Designing a miniprotein binder for a NUDIX hydrolase

The target is a NUDIX hydrolase from Actinomycetes.

Target sequence: MSHDPLGPEWGHGPDGLRTRSASRVVLLDDAGRVLLLRGTDPARPGTDWWFTVGGGRARDEDARVAAVRELREETGLVLDPARLQGPVWRRSAEFDFLGARCRQEEDFFVHRVGAGLVVDDSGWTELERASVSQWRWWDPADLAATGVTFYPPDLVGLLARLPVVWSGDPVTID

Starting binder sequence: GIPDLPPPSHPPAIEILGKFARRAVRKYRAEHGTDDKEEIRAAVLAAGVEYFSEQFPLNEEQKDDVRTVVGNFLALILQ

The predicted pose of the binder on its target:
């Protein structure tokens, strides 16, 4: 049965905290650039940020399956979940949402592609594609130099320390 | 009115509502085979209130907040 894209993502953690999980993909090219997506708040123009491919997963959805699902939705790349390395990092954040205190746990996987991957953004509006890129292959040095907001906040340092082949448990990050 | 939000330290709330809007539009189009923007907008706004009400105990102001934020994303998606 195909994953229901609007299935329930929220659970209950200890002491009634609302919880969700997310799967992310650190997509790298052979020049060491990382693909980031542009986020925006329509109510606050000019407050853009950049973040890795990914998103929330259903409570019963495997983290690798969710990661490749998000990758296909956001880039058009079709990938066997076994081809992902990781998870390499885990990130936890608490935030307020709809009157509840929430925690999101993110699992980050890695995949490397050759130069020239063309992102398929057919799910985005024509205006979004034409006027401001909703994705960009970032050289990490440019992330460090330009002052753009990006997530995870230590992405540049994390990428510099990322081995070519991952083994072991994920590193907890900010 | 829209309630005061805490200063953003990370935008998971905006990402969550934006992803809902995009997925709901894709699902509605796939299920109904339509490009009628007003039909899609109305259905997705109603679905948003329903989806988040099933997972959170929303009062009427919070339901209006969902409609407002999802509506702002729909204006971008359905141009």
């Amino acid at each position: 049965m195909s994953h229901d894209p609007l299935g329930p993502e929220w659970g209950h953690g200890p002491d009634g905290l609302r919880t969700r999980s997310a799967s992310r993909v650190v997509l790298l090219d052979d020049a060491g650039r990382v693909l980031l997506l542009r986020g925006t708040d329509p109510a606050r123009p000019g407050t853009d940020w950049w973040f890795t491919v990914g998103g929330g997963r259903a409570r019963d959805e495997d983290a690798r399956v969710a990661a490749v699902r998000e990758l296909r939705e956001e880039t058009g790349l079709v990938l066997d979940p076994a081809r992902l390395q990781g998870p390499v990092w885990r990130r936890s954040a608490e935030f307020d949402f709809l009157g509840a205190r929430c925690r999101q746990e993110e699992d980050f996987f890695v995949h490397r592609v050759g130069a020239g991957l063309v992102v398929d953004d057919s799910g985005w509006t024509e205006l979004e594609r034409a006027s401001v890129s909703q994705w960009r292959w970032w050289d990490p040095a440019d992330l460090a130099a330009t002052g753009v907001t990006f997530y995870p906040p230590d992405l540049v340092g994390l990428l510099a320390r990322l081995p070519v082949v991952w083994s072991g448990d994920p590193v907890t990050i900010d | 009115g829209i309630p005061d939000l805490p200063p953003p330290s990370h935008p998971p709330a905006i990402e969550i509502l934006g992803k809902f809007a995009r997925r709901a539009v894709r699902k509605y189009r796939a299920e109904h085979g339509t490009d009628d923007k007003e039909e899609i907008r109305a259905a997705v706004l109603a679905a948003g209130v329903e989806y988040f009400s099933e997972q959170f105990p929303l009062n009427e102001e919070q339901k209006d907040d969902v409609r407002t934020v999802v509506g702002n994303f729909l204006a971008l998606i359905l141009q």

All structures and binding outcomes here are computed predictions, and none has been measured.

Problem. Gln62, in the binder's third helix, grazes target Leu98 and Gly99. Is the Q62N variant predicted to bind better than the starting design, worse, or the same?

Solution. About the same. The shorter Asn62 rests against Leu98, apparently exchanging one minor contact for another. The starting design remains the running best.

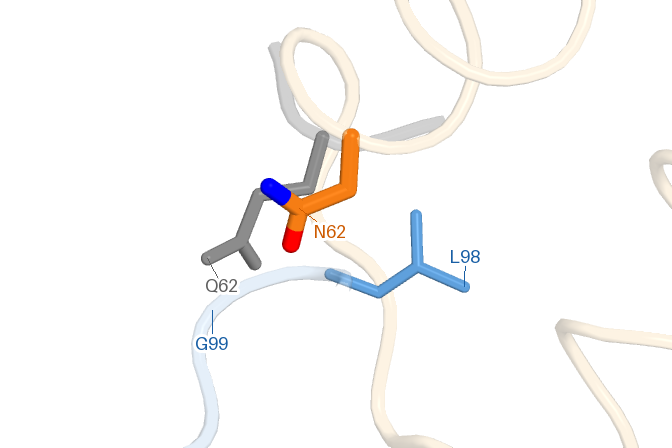
Q62N beside target Leu98 and Gly99, with the old side chain gray, the new one orange and target residues blue. Only one of the repeated predictions is pictured each time, with dashes for its possible hydrogen bonds; the text follows the consensus of the predictions, so the two can differ.

Problem. Lys19, in the binder's first helix, forms salt bridges with target Glu70 and Glu74, hydrogen-bonds to the Gly54 backbone and lies against Gly55. Is K19W a predicted gain, loss or wash?

Solution. A loss, so Lys19 stays. Trp19 gives up those contacts and only brushes target Pro5 and Leu6. A bulky ring may fit poorly beside this acidic patch.

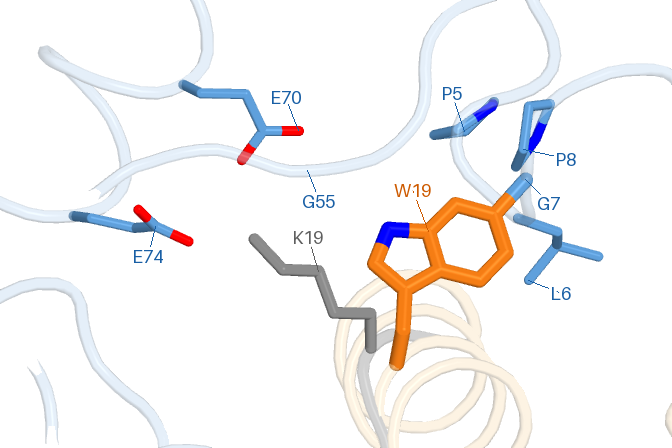
K19W with target Pro5, Leu6, Gly55, Glu70 and Glu74.

Problem. His10, in the binder's first helix, leans on target Tyr151. Does H10Y affect predicted binding?

Solution. It doesn't appear to, and the edit is set aside. Tyr10 keeps that contact and adds a hydrogen bond to target Arg24. Either ring seems adequate, and the extra bond brings no clear benefit.

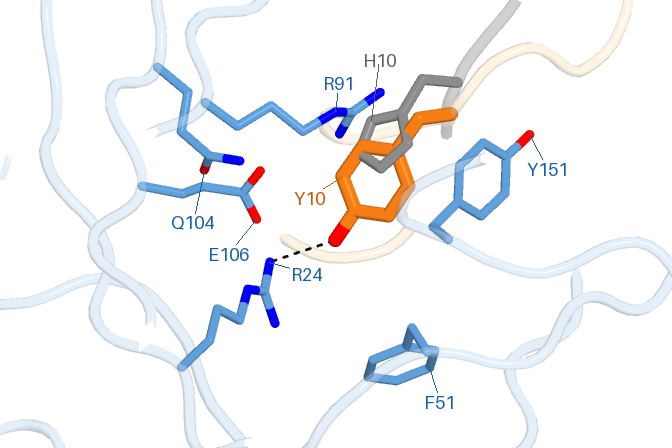
H10Y with target Arg24, Phe51 and Tyr151.

Problem. Phe73, in the binder's third helix, sits against target Pro42. Would F73N strengthen the modelled grip?

Solution. No, it weakens the predicted grip, so Phe73 stays. Asn73 hardly reaches Pro42. Aromatic rings stack well on proline, and a small polar amide probably cannot replace that surface.

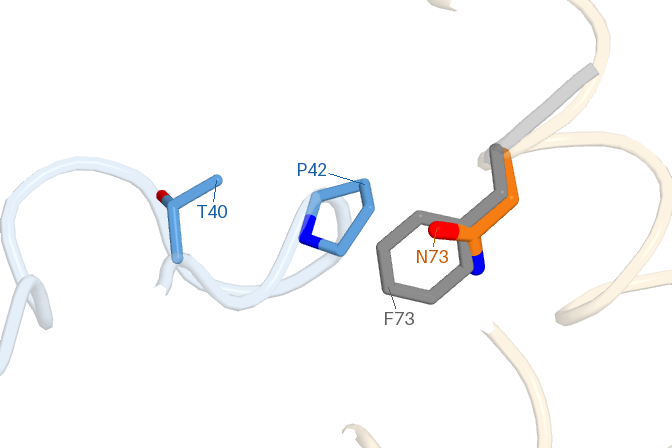
F73N with target Thr40 and Pro42.

Problem. Leu76, a turn further along the same binder helix, also touches target Pro42. In which direction does L76R shift predicted affinity?

Solution. Neither; it is likely unchanged, and Leu76 stays. Arg76 still meets Pro42, perhaps because the nonpolar stem of arginine can stand in for leucine.

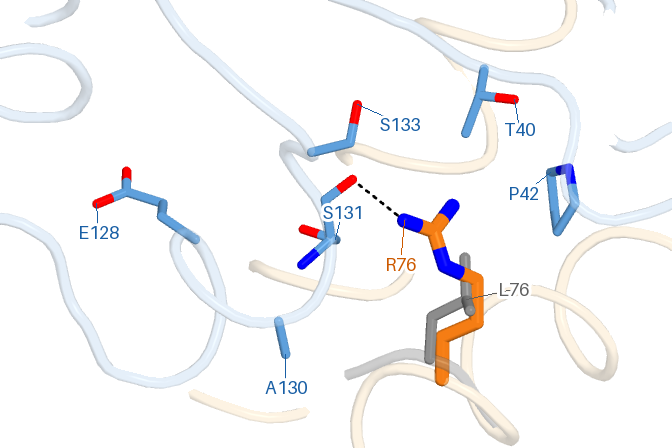
L76R with target Thr40, Pro42 and Glu128.

Problem. Binder Lys19 still pairs with target Glu70 and Glu74 and contacts Gly54 and Gly55. Is K19N predicted to be better than the running best, worse, or the same?

Solution. About the same, and it is not adopted. Asn19 makes no lasting target contact, so the lysine's salt bridges appear dispensable. The predicted cost of K19W therefore more likely comes from tryptophan's bulk or character than from the missing charge.

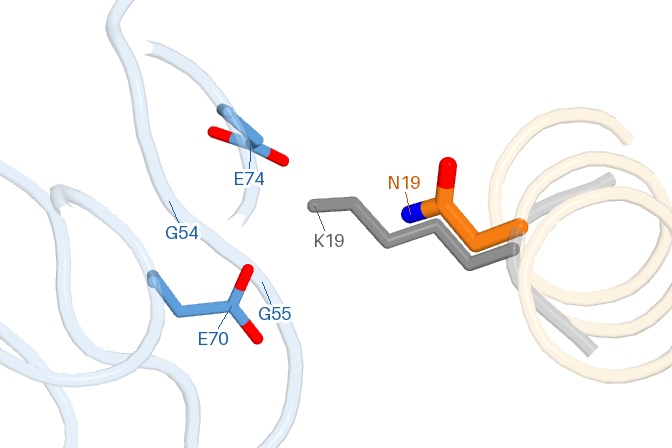
K19N with target Gly54, Gly55, Glu70 and Glu74.

Problem. Phe20, in the binder's first helix, covers target Leu6. Should F20D come out as a gain, a loss or a wash?

Solution. A large predicted loss, so Phe20 stays. Asp20 abandons Leu6 and places a negative charge near target Glu9, while binder Lys27 also leaves Leu6. Lost hydrophobic packing and charge repulsion probably both contribute.

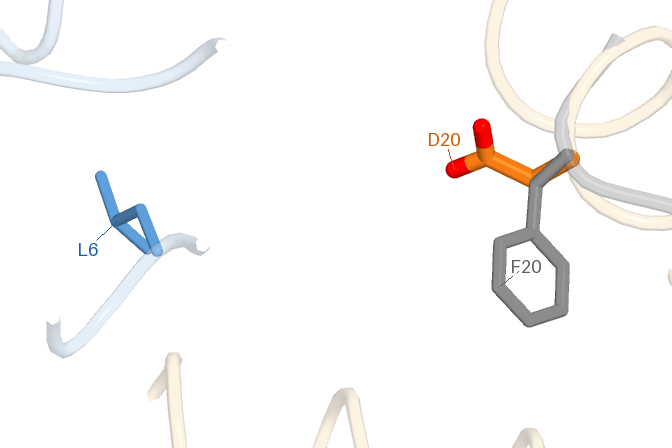
F20D with target Leu6.

Problem. Leu5, in the binder's N-terminal loop, only skims target Arg44. Does L5A alter modelled binding?

Solution. Apparently not, and Leu5 is retained. Ala5 has no persistent target contact, which suggests that the leucine's glancing touch contributes little in this pose.

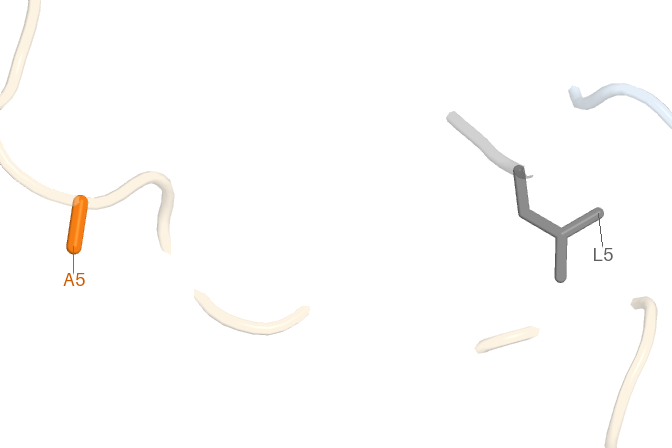
L5A, with the old binder laid onto the new pose and no target residue close enough to be drawn.

Problem. Gln55, in the binder's second helix, rests on target Trp10, hydrogen-bonds to the backbone of Glu9 and Trp10, and shares a backbone hydrogen bond with Arg18. Would Q55E tighten the predicted grip?

Solution. No, predicted binding stays roughly where it was, and Gln55 is kept. Glu55 preserves the Trp10 packing and the Arg18 backbone bond. Lacking an amide donor, it loses the other hydrogen bonds, but a new salt bridge with Arg18 plausibly compensates.

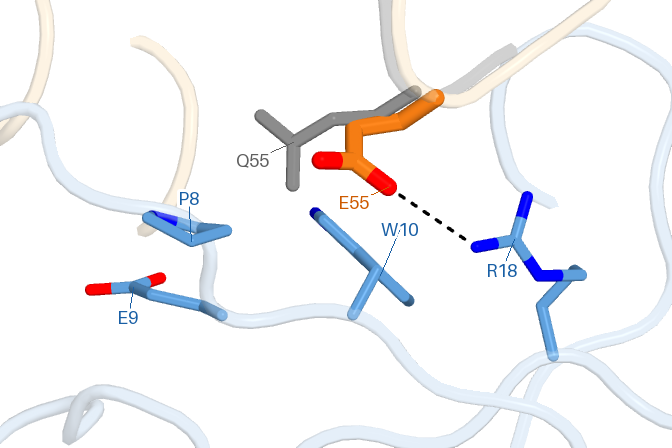
Q55E with target Pro8, Glu9, Trp10 and Arg18.

Problem. Ile14, in the binder's first helix, nestles against target Asp41 and Trp49. Which way does I14M move expected affinity?

Solution. Upward; affinity likely rises, and this variant becomes the running best. Met14 touches the same residues, but the pose shifts. Binder Ile2 now meets target Leu98, while binder Pro3 and Asp4 engage target Arg44 through a backbone hydrogen bond and a salt bridge, respectively. Some contacts elsewhere lapse, including binder Phe56 with target Cys102. Flexible, unbranched methionine may let the helix settle differently and bring the N-terminal loop into reach.

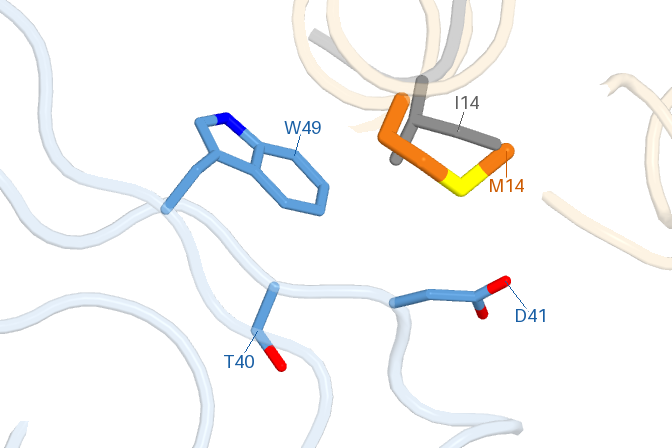
I14M with target Thr40, Asp41 and Trp49.

Problem. Asn72, in the binder's third helix, borders target Pro42. Is N72F computed to be better than the running best, worse, or the same?

Solution. Worse, so Asn72 stays. Phe72 still touches Pro42, but the binder's N-terminal region loses its links from Ile2 to target Leu98, from Asp4 to target Arg44 and from Ser9 to target Asp96. The larger ring may nudge the binder out of position, though the local contacts don't show how.

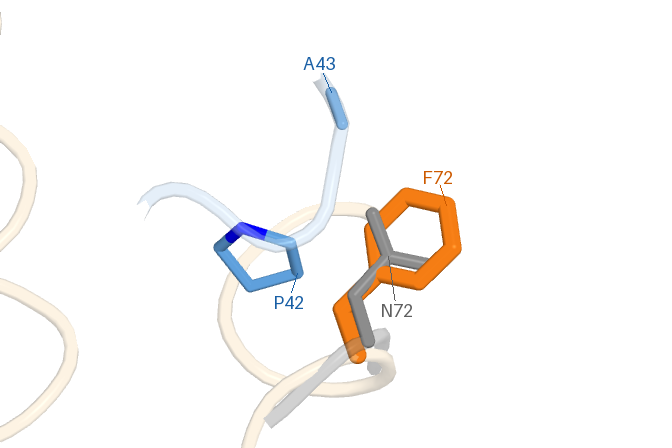
N72F with target Pro42 and Ala43.

Problem. Glu50, in the binder's second helix, has no regular contact with the target. Is E50G expected to be a gain, a loss or a wash?

Solution. A wash, and Glu50 is retained. Gly50 makes no regular contact either. The position seems to lie outside the interface, and glycine's tendency to loosen helices has no evident effect on the prediction.

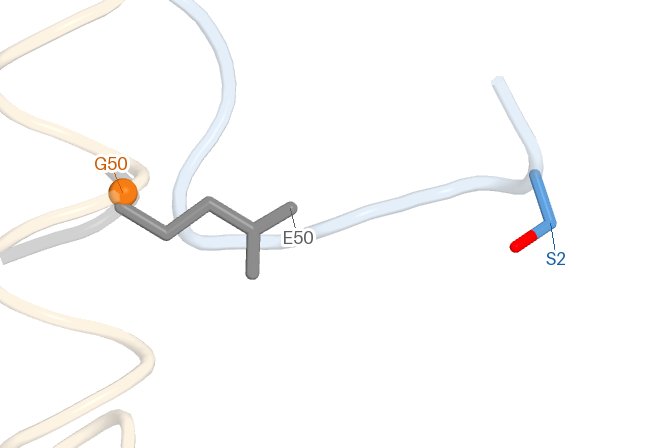
E50G with target Ser2.

Problem. Pro12, early in the binder's first helix, lies on target Phe95. Does P12I make a difference to predicted binding?

Solution. It doesn't seem to, so the running best is unchanged. Ile12 touches Phe95 and also reaches target Gln104. However, binder Ile2, Pro3 and Asp4 let go of target Leu98 and Arg44, which may cancel any local benefit.

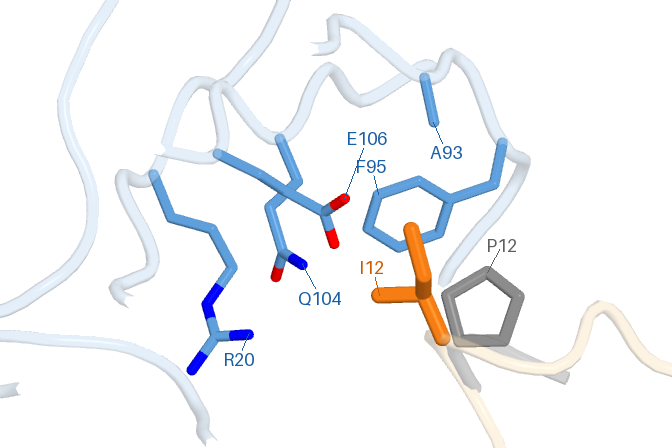
P12I with target Ala93, Phe95 and Gln104.

Problem. With binder Pro12 still on target Phe95, would P12M strengthen the modelled hold?

Solution. Yes, it strengthens predicted binding, and the variant carrying both I14M and P12M becomes the running best. Met12 reaches Phe95 and Gln104 just as isoleucine does, but the N-terminal contacts survive and binder Leu5 now lies against target Asp96. An unbranched side chain may fill this space without displacing the neighboring loop.

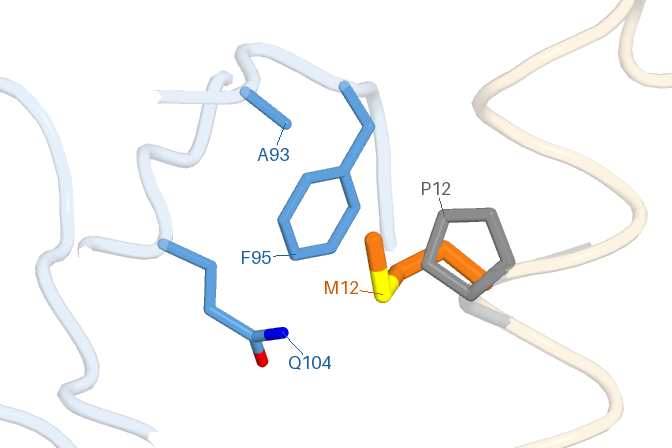
P12M with target Ala93, Phe95 and Gln104.

Problem. Leu58, in the loop after the binder's second helix, presses on target Leu98. In which direction does L58Y push predicted affinity?

Solution. Downward; affinity likely drops, so Leu58 stays. Tyr58 keeps Leu98, reaches target Ala100 and hydrogen-bonds to the backbone of target Phe97. Yet binder Leu5 loses target Asp96, and binder Ser9 loses both Phe95 and Asp96. Making room for the ring may disturb contacts worth more than those it adds.

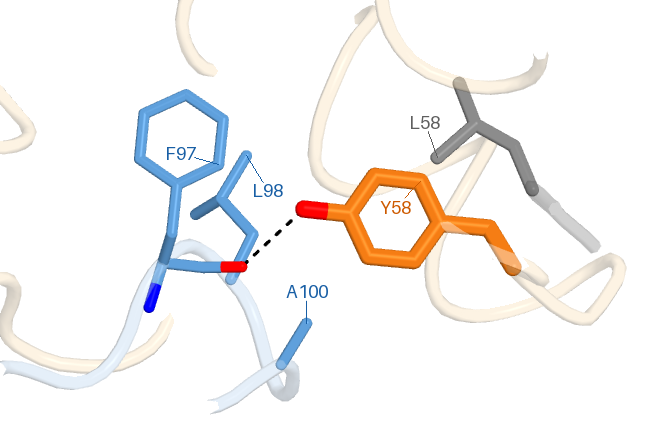
L58Y with target Phe97, Leu98 and Ala100.

Problem. Phe56, in the same binder loop, sits among target Trp10, Arg18, Phe97, Leu98, Ala100 and Cys102. Is F56Y predicted to be better than the running best, worse, or the same?

Solution. Far worse, so Phe56 stays. Tyr56 retains only Arg18, the pose shifts, and binder Leu5 and Ser9 lose their hold around target Asp96. This largely nonpolar pocket probably has neither room nor a suitable partner for the added hydroxyl.

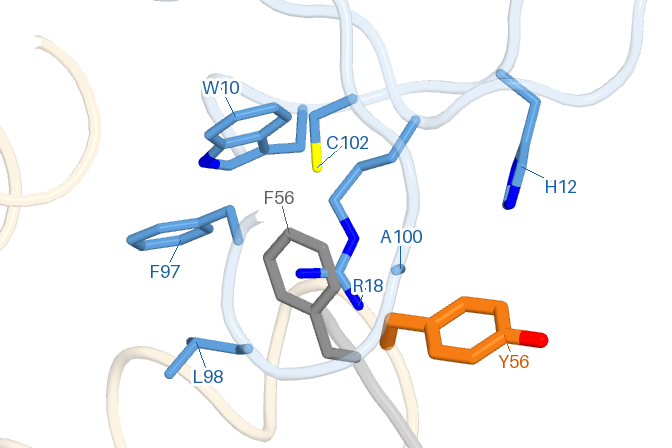
F56Y with target Trp10, Arg18, Phe97, Leu98, Ala100 and Cys102.

The best design overall carries I14M and P12M. It is predicted to bind far better than the starting design, and its interface is modelled with confidence.

Final binder sequence: GIPDLPPPSHPMAMEILGKFARRAVRKYRAEHGTDDKEEIRAAVLAAGVEYFSEQFPLNEEQKDDVRTVVGNFLALILQ

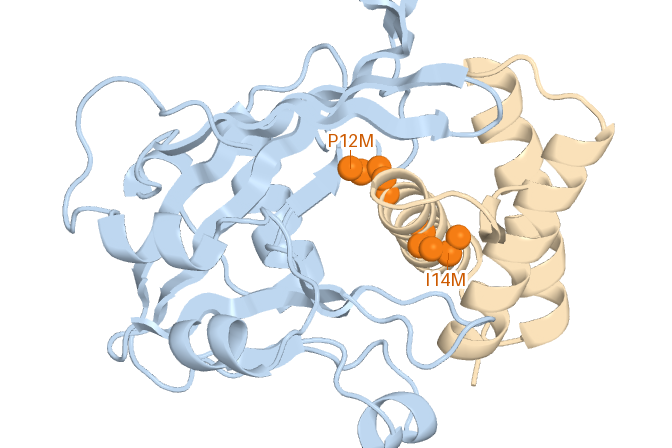
The final complex, with the target pale blue, the binder pale orange and the side chains that differ from the start as orange spheres.

Against this target, the predictions favor well-fitted nonpolar side chains. Three binder phenylalanines appear to carry the interface: Phe56 in the pocket around target Trp10 and Phe97, Phe20 on target Leu6, and Phe73 on target Pro42. Methionine is favored at binder position 14, against target Asp41 and Trp49, and at position 12, against target Phe95 and Gln104. Both edits go with an N-terminal region that stays engaged with target Arg44, Asp96 and Leu98. Binder Ile16, Leu17 and Phe52 also cover target Phe97, though no variant tests them.

Extra polar bonds count for less in these models. Binder position 19 tolerates losing its salt bridges, and new polar bonds at 10 and 55 bring no clear gain. Positions 5, 50, 62 and 76 also accept the replacements tried. The predictions argue most strongly against a hydroxyl on the ring at 56 and an acid at 20, and also against a small polar residue at 73 and bulky aromatic rings at 19, 58 and 72.